# Mutations in a nanobody designed against a transthyretin-like protein

Target, a transthyretin-like family protein from Mesorhabditis belari: MRIQFFIVAFLLAVQPVTTSNQAIRIAGKLLCSGKSITGRVHLKSGSNFLTRGTLKDVRTEPDGRFELSWSSRWFNWPVAEPKLSIYTDCVVKECRRESKFPLSESNFTSGTEAQLIDLGDIEIRALRWVRYCNYEKGDLT

Starting nanobody: QVQLQESGGGLVQPGGSLRLSCAASGSDISKYVLGWYRQPPGKQREWVATISPGGSAYYADSVKGRFAISRDNAKNTVYLQMNDLKPEDTAVYYCNALLQLQTSWGQGTQVTVSS

Here is the predicted structure of the unmutated complex.
């Protein structure tokens, strides 16, 4: 008479992700009312002012073009709350205007190289923005 | 991911008008920054116009006063009204949509301004 019971156990294999870097590469050109403008572009992590950090900081070329490339040096957990911040003095001459772009894990690739995310010409006045007037941070652009 | 399809291009005489349409599918465009770009024969693609989610419009100097960008979020469509067309406006016109660093491009529509 029959027959062993087969027990099917689902083993969730948690595979350590131990050696892959994360990388991102972004390019664009800044415009203010259709004319090129200079600025700064930051790749940031975190949201709390005590814990947030700038992973990469680039200045635009004189013609408003920029390219930001970053990769982690170590395998780490995904970058916490990544965002791209664009700083210009468009519209408000004496105050820096910040436009924030939340990023997702899909904007990063595994490894040390990333496909270019080309944003094209970016009209700053068309972006959602936060006015930012802070001369004490010492960042002129 | 939003997909974009341009229409309304064609052959027109100098001083004429055309209206380009760009129909979006796969996502609601209401949060997108939308734009029109063009690539003249043998030249690099250049910016033409941009419209914010709030409806503010911005133009390249070469088209200011002749072109008007608009959006109809209910129809999921962006338009470019082109008036007083000139031979230098001859190009392939591309629609563009930007949200959170994701860019999408249409396939392009040919505009030819010739006698």
């Amino acid at each position: 008479m029959r027959i062993q019971f087969f027990i099917v156990a689902f083993l969730l294999a948690v595979q350590p992700v131990t050696t892959s870097n994360q990388a991102i590469r972004i390019a664009g050109k800044l415009l203010c009312s259709g004319k090129s403008i200079t600025g700064r572009v930051h790749l940031k992590s975190g949201s709390n002012f005590l814990t947030r950090g700038t992973l990469k900081d680039v200045r635009t070329e004189p013609d408003g073009r920029f390219e930001l490339s970053w990769s982690s040096r170590w395998f780490n957990w995904p970058v916490a709350e990544p965002k791209l911040s664009i700083y210009t003095d468009c519209v408000v001459k004496e105050c820096r205007r910040e436009s924030k772009f939340p990023l997702s894990e899909s904007n990063f690739t595994s490894g040390t190289e990333a496909q270019l995310i080309d944003l094209g010409d970016i009209e700053i006045r068309a972006l959602r923005w936060v006015r930012y007037c802070n001369y004490e941070k010492g960042d002129l652009t | 991911q939003v997909q974009l399809q341009e229409s309304g291009g064609g052959l027109v005489q100098p001083g004429g008008s055309l209206r380009l349409s760009c129909a979006a599918s796969g996502s609601d465009i209401s949060k997108y920054v939308l734009g029109w770009y063009r690539q003249p024969p043998g030249k690099q693609r250049e910016w033409v116009a941009t419209i914010s989610p709030g409806g503010s419009a911005y133009y390249a100097d070469s088209v200011k006063g002749r072109f008007a960008i608009s959006r109809d979020n209910a129809k999921n469509t962006v338009y470019l009204q082109m008036n007083d067309l000139k031979p230098e406006d001859t190009a392939v016109y591309y629609c563009n949509a930007l949200l959170q660093l994701q860019t999408s491009w249409g396939q392009g529509t040919q505009v030819t301004v010739s006698s």

The target site included strand residues Ile26, Leu84, Phe101, Asp121 and Glu123, helical Arg125 and Ala126, and loop residues Ser33 to Lys35, Leu103 and Ile117 to Gly120. All structures and effects reported here were computed, not measured. Numbering is sequential along each chain, with no antibody scheme applied. The template is the best design at each step, initially the starting nanobody.

## Design 1: S56D, Y58W, Q102N

The S56D/Y58W/Q102N variant's affinity was estimated to be higher than that of the starting nanobody, which had no reliable pose. In CDR2, Trp58 lay against target Ser33, Glu123, Arg125 and Ala126, while Asp56 made no consistent contact. Asn102 in CDR3 only grazed target Asn107. The broad indole ring was a plausible contributor, although no mutation was isolated. This design became the template.

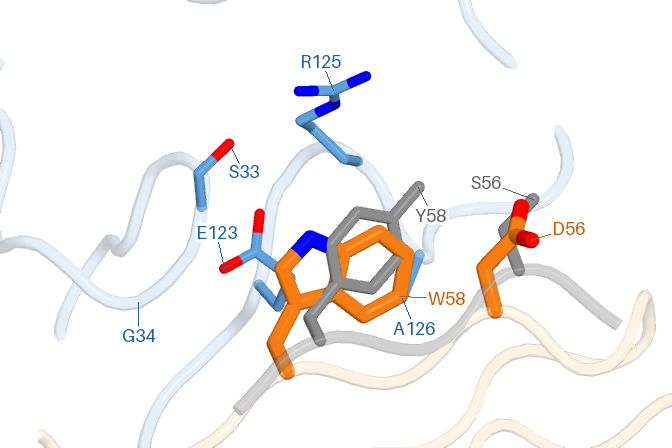
Y58W and S56D with target Ser33, Glu123, Arg125 and Ala126, showing old side chains in gray, new ones in orange and target residues in blue. Throughout, dashed lines are the polar contacts of just the one model drawn; some don't hold up in repeat predictions, and the text doesn't count them.

## Design 2: T50N, W58H, L101M

For T50N, W58H and L101M together, the prediction was greatly weakened binding, with no dependable pose. In the template, Thr50 in CDR2 rested on target Glu123, and Leu101 in CDR3 met target Ile26, Leu84, Phe101, Leu103 and Leu119. Methionine retained hydrophobicity, but histidine offered less ring surface and asparagine added polarity; any of the three may have disturbed the fit.

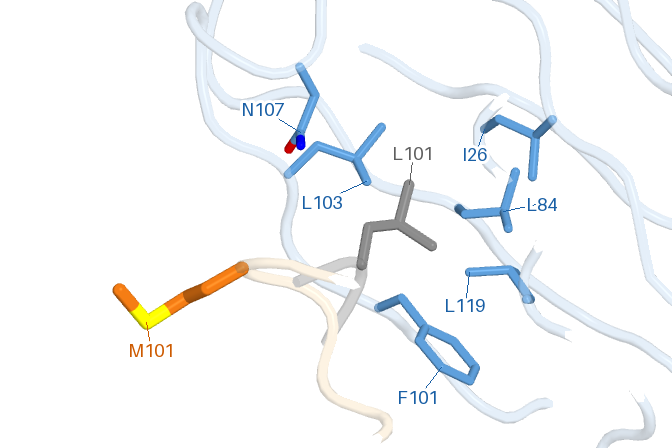
L101M, overlaid on the template pose, with target Ile26, Leu84, Phe101, Leu103 and Leu119.

## Design 3: T50Y, W58N

Swapping in T50Y and W58N gave a much weaker predicted binder that could not be placed reliably. Both template residues had contacted target Glu123. A bulky tyrosine may have crowded that spot, while asparagine could hardly match the indole's coverage.

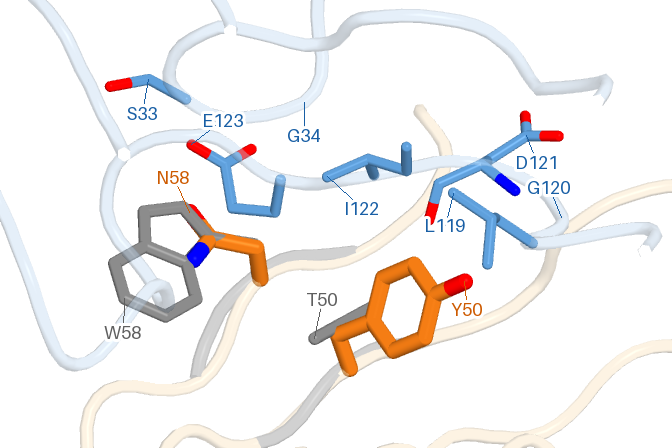
W58N and T50Y, overlaid on the template pose, with target Ser33, Gly34 and Glu123.

## Design 4: K31Y, T50S, L98V

The K31Y/T50S/L98V variant was dropped, with far worse predicted binding and an uncertain pose. Lys31 in CDR1 had made no lasting contact, and Leu98 in CDR3 had only brushed target Leu119. Serine lacked the methyl group of Thr50, so packing against target Glu123 may have suffered.

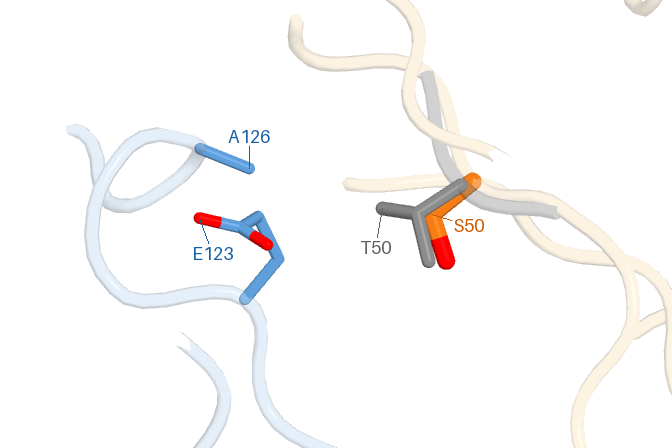
T50S, overlaid on the template pose, with target Glu123 and Ala126.

## Design 5: K31L, T50S, L101A

For the K31L/T50S/L101A variant, predicted binding deteriorated, and no pose was well supported. Alanine removed most of the side chain that had reached the target's hydrophobic cluster around Leu84 and Leu103. The contacts did not explain why the decline was milder than in design 4.

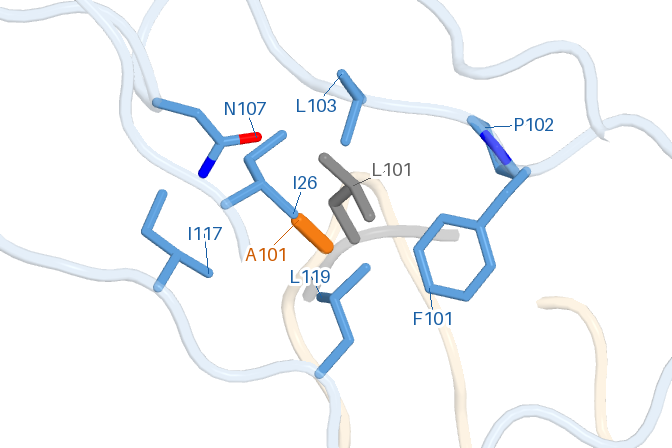
L101A with target Ile26, Phe101, Leu103 and Leu119.

## Design 6: Y59T, L98F, L101V

Once Y59T, L98F and L101V were introduced, the nanobody was predicted to bind far more loosely, without a settled pose. Tyr59 in CDR2 had only skimmed target Gly34. The two CDR3 mutations redistributed hydrophobic bulk, enlarging one side chain and shortening another near target Leu119, which may have spoiled the loop's fit.

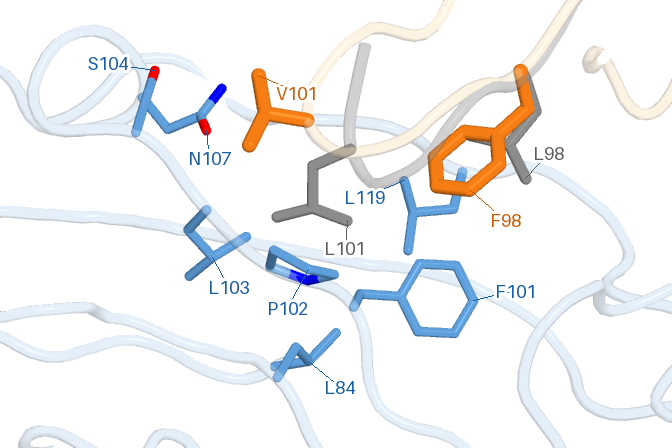
L101V and L98F, overlaid on the template pose, with target Leu84, Phe101, Leu103 and Leu119.

## Design 7: L101V

The L101V variant's affinity was estimated to be far below the template's, and its pose was unreliable. This mutation alone was therefore sufficient for a large loss in this template. Valine is shorter than leucine and branches closer to the backbone, so it may have reached the hydrophobic cluster poorly from this loop conformation.

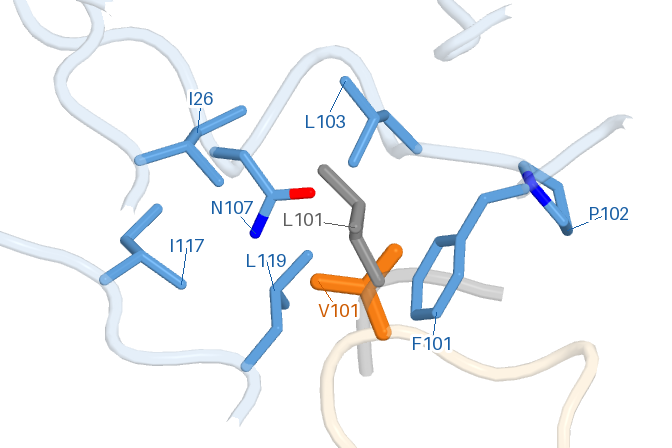
L101V with target Ile26, Phe101, Leu103 and Leu119.

## Design 8: T50V, Y59W, T103S

The prediction for T50V, Y59W and T103S was sharply weakened binding, with no trustworthy pose. Valine kept the shape of Thr50 but lost its hydroxyl beside target Glu123, and tryptophan added bulk near target Gly34. Thr103 in CDR3 had lightly touched target Ile117 and Asp118. The three effects could not be separated.

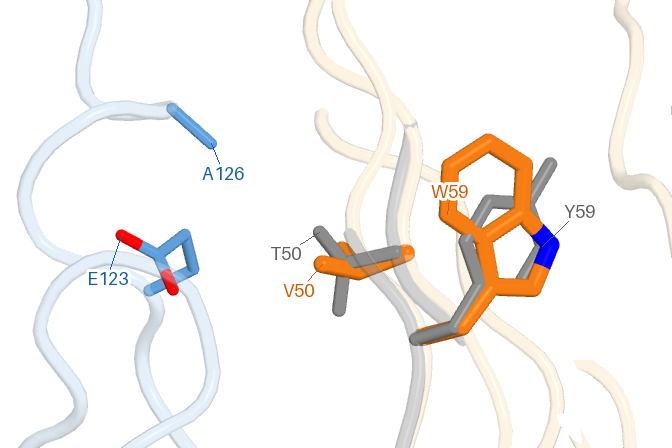
T50V and Y59W, overlaid on the template pose, with target Glu123 and Ala126.

## Design 9: W58K, L99Q, L101E

With W58K, L99Q and L101E swapped in, the nanobody became a far weaker predicted binder of uncertain placement. Leu99 in CDR3 had no stable contact to lose. Lysine replaced a flat ring with a positive charge near target Arg125, and glutamate put a negative charge where leucine had met hydrophobic residues. Both were plausibly costly.

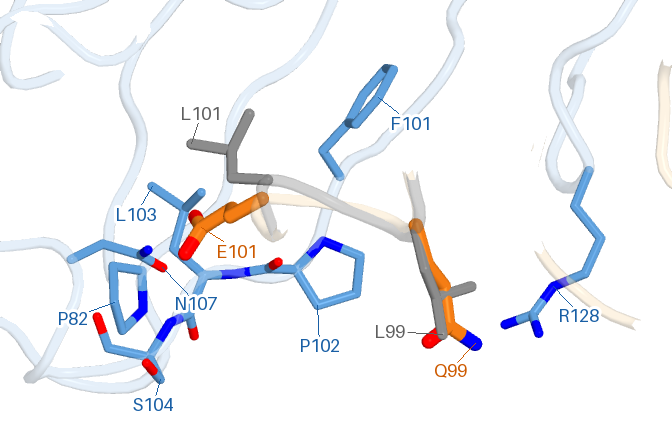
L101E and L99Q, overlaid on the template pose, with target Phe101, Pro102 and Leu103.

## Design 10: W58R, L101V, T103L

The W58R/L101V/T103L variant was set aside, being predicted to bind much worse and lacking a credible pose. Arginine may have been repelled by target Arg125, and L101V was already unfavorable in this template. The effect of leucine at binder position 103, near target Ile117 and Asp118, remained unresolved.

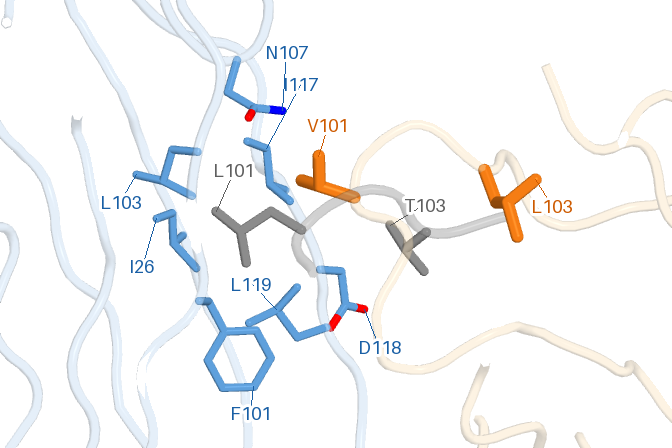
L101V and T103L, overlaid on the template pose, with target Phe101, Leu103, Asp118 and Leu119.

## Design 11: Q100G

For the Q100G variant, predicted binding improved. Gln100 in CDR3 had packed against target Pro102, whereas glycine only grazed target Phe101. In the new model, binder Thr103 hydrogen-bonded to the backbone of target Asp118, and binder Leu101 kept its hydrophobic partners except Ile26. Glycine's backbone freedom may have let the loop settle more favorably. This design became the template.

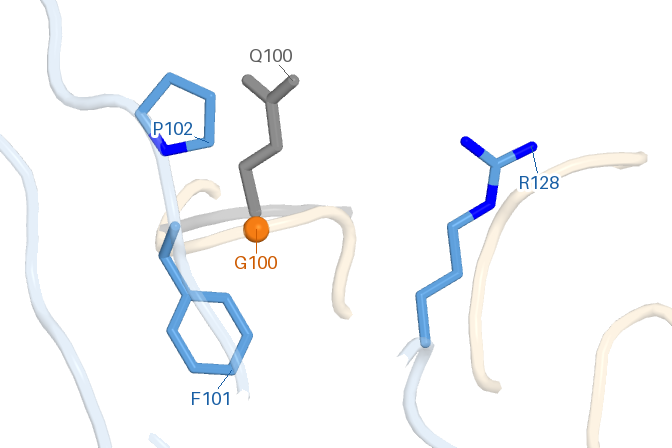
Q100G with target Phe101, Pro102 and Arg128.

## Design 12: L98R

Once L98R was introduced, the nanobody was expected to bind much more loosely, and its pose became indeterminate. Leu98 had made only marginal contact with target Leu119, so lost packing explained little. A long, charged side chain may have been hard to accommodate beside that leucine, or may have disturbed the base of CDR3.

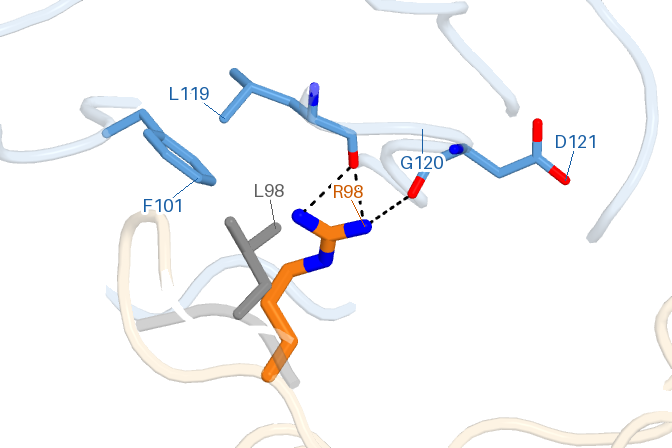
L98R with target Phe101, Leu119, Gly120 and Asp121.

## Design 13: T50S, L101F, T103F

The T50S/L101F/T103F variant's affinity was estimated to be much lower than the template's, with no reliable pose. Two rigid rings may have crowded the surface around target Leu119. The hydroxyl of binder Thr103 and the methyl of binder Thr50 were also removed, so no single cause could be assigned.

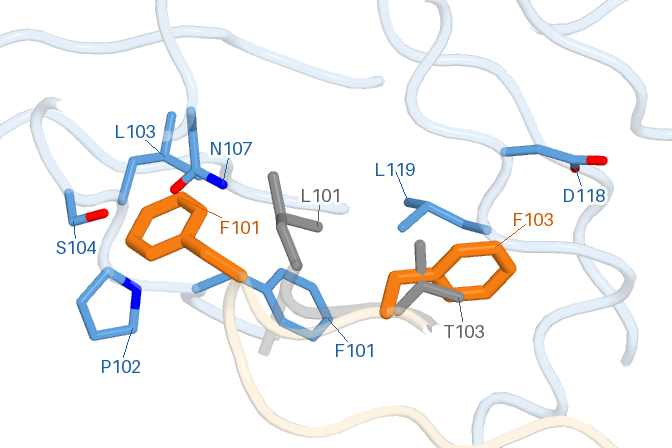
L101F and T103F, overlaid on the template pose, with target Phe101, Leu103, Asp118 and Leu119.

## Design 14: T50R, L98F

For T50R with L98F, the prediction was severely weakened binding and an unsettled pose. Arginine could in principle pair with target Glu123, but may have been too long for the space threonine occupied. Phenylalanine likewise added bulk beside target Leu119.

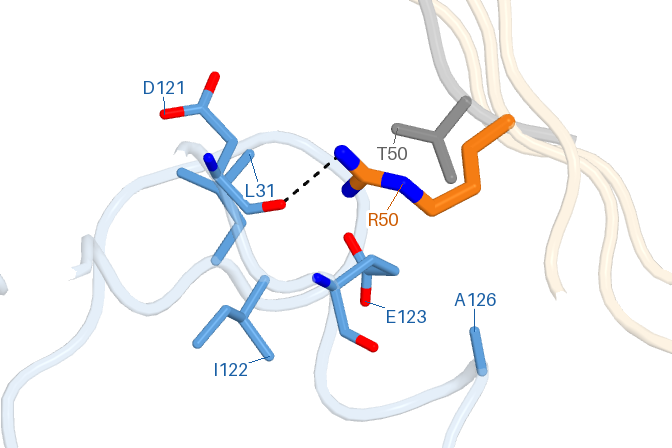
T50R with target Leu31, Asp121, Glu123 and Ala126.

## Design 15: L101V, T103V

Swapping in L101V and T103V produced a stronger predicted binder, which became the template. Binder Val101 retained target Leu84 and Leu103 but lost Phe101 and Leu119. Binder Val103 packed against target Leu119 in place of threonine's hydrogen bond to Asp118, so the two valines appeared to share the hydrophobic surface. The contrast with design 7 suggested that L101V depended on Gly100, Val103 or both.

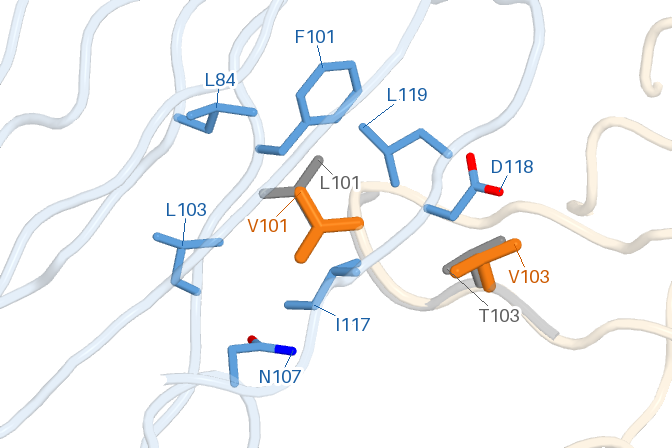
L101V and T103V with target Leu84, Leu103, Asp118 and Leu119.

## Design 16: V103I

The V103I variant was dropped, as it was predicted to bind worse. Isoleucine still contacted target Leu119, and binder Val101 gained contacts with target Phe101 and Leu119. However, framework Trp105 lost both its hydrogen bond to the target Asp118 backbone and its packing against Gly120. The extra carbon may have shifted the binder enough to sacrifice these interactions.

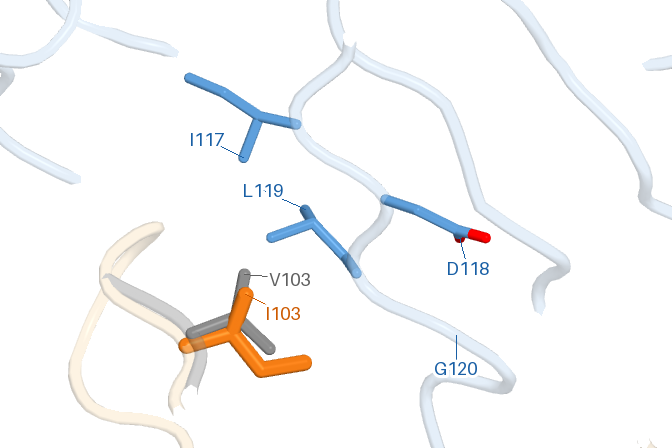
V103I with target Ile117, Asp118, Leu119 and Gly120.

## Final design and target preferences

Design 15 was the best overall, carrying S56D, Y58W, Q100G, L101V, Q102N and T103V. It had a confidently modelled interface and far better predicted binding than the starting nanobody.

Final sequence: QVQLQESGGGLVQPGGSLRLSCAASGSDISKYVLGWYRQPPGKQREWVATISPGGDAWYADSVKGRFAISRDNAKNTVYLQMNDLKPEDTAVYYCNALLGVNVSWGQGTQVTVSS

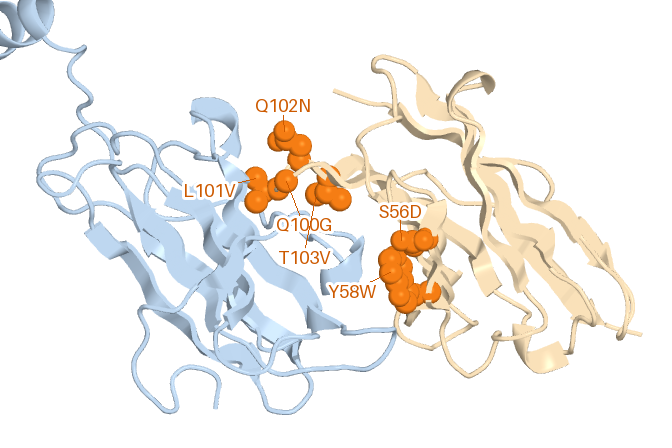
The final complex, with the target in pale blue, the binder in pale orange and side chains differing from the start as orange spheres.

Much of the modelled interface came from unmutated framework residues. Binder Tyr37 packed against target Gly120 and Asp121 and hydrogen-bonded to the latter's backbone, while Trp47 covered target Leu31, Gly34 and Asp121. Binder Trp105 engaged target Asp118 and Gly120. Binder Arg45 and Asp61 formed salt bridges with target Asp118 and Lys35, respectively. In CDR1 and CDR2, Val33 and Ser52 rested on target Ala126.

The predictions favored a broad aromatic at binder position 58, across target Ser33, Glu123, Arg125 and Ala126, and threonine at 50, against Glu123, although neither position was varied alone. In CDR3 they favored Leu98, a flexible Gly100, and compact valines at 101 and 103 facing target Leu84, Leu103 and Leu119. They disfavored arginine at 98, isoleucine at 103, and valine at 101 without its accompanying loop changes. Combinations placing charge or aromatic bulk against the target's hydrophobic cluster also fared poorly.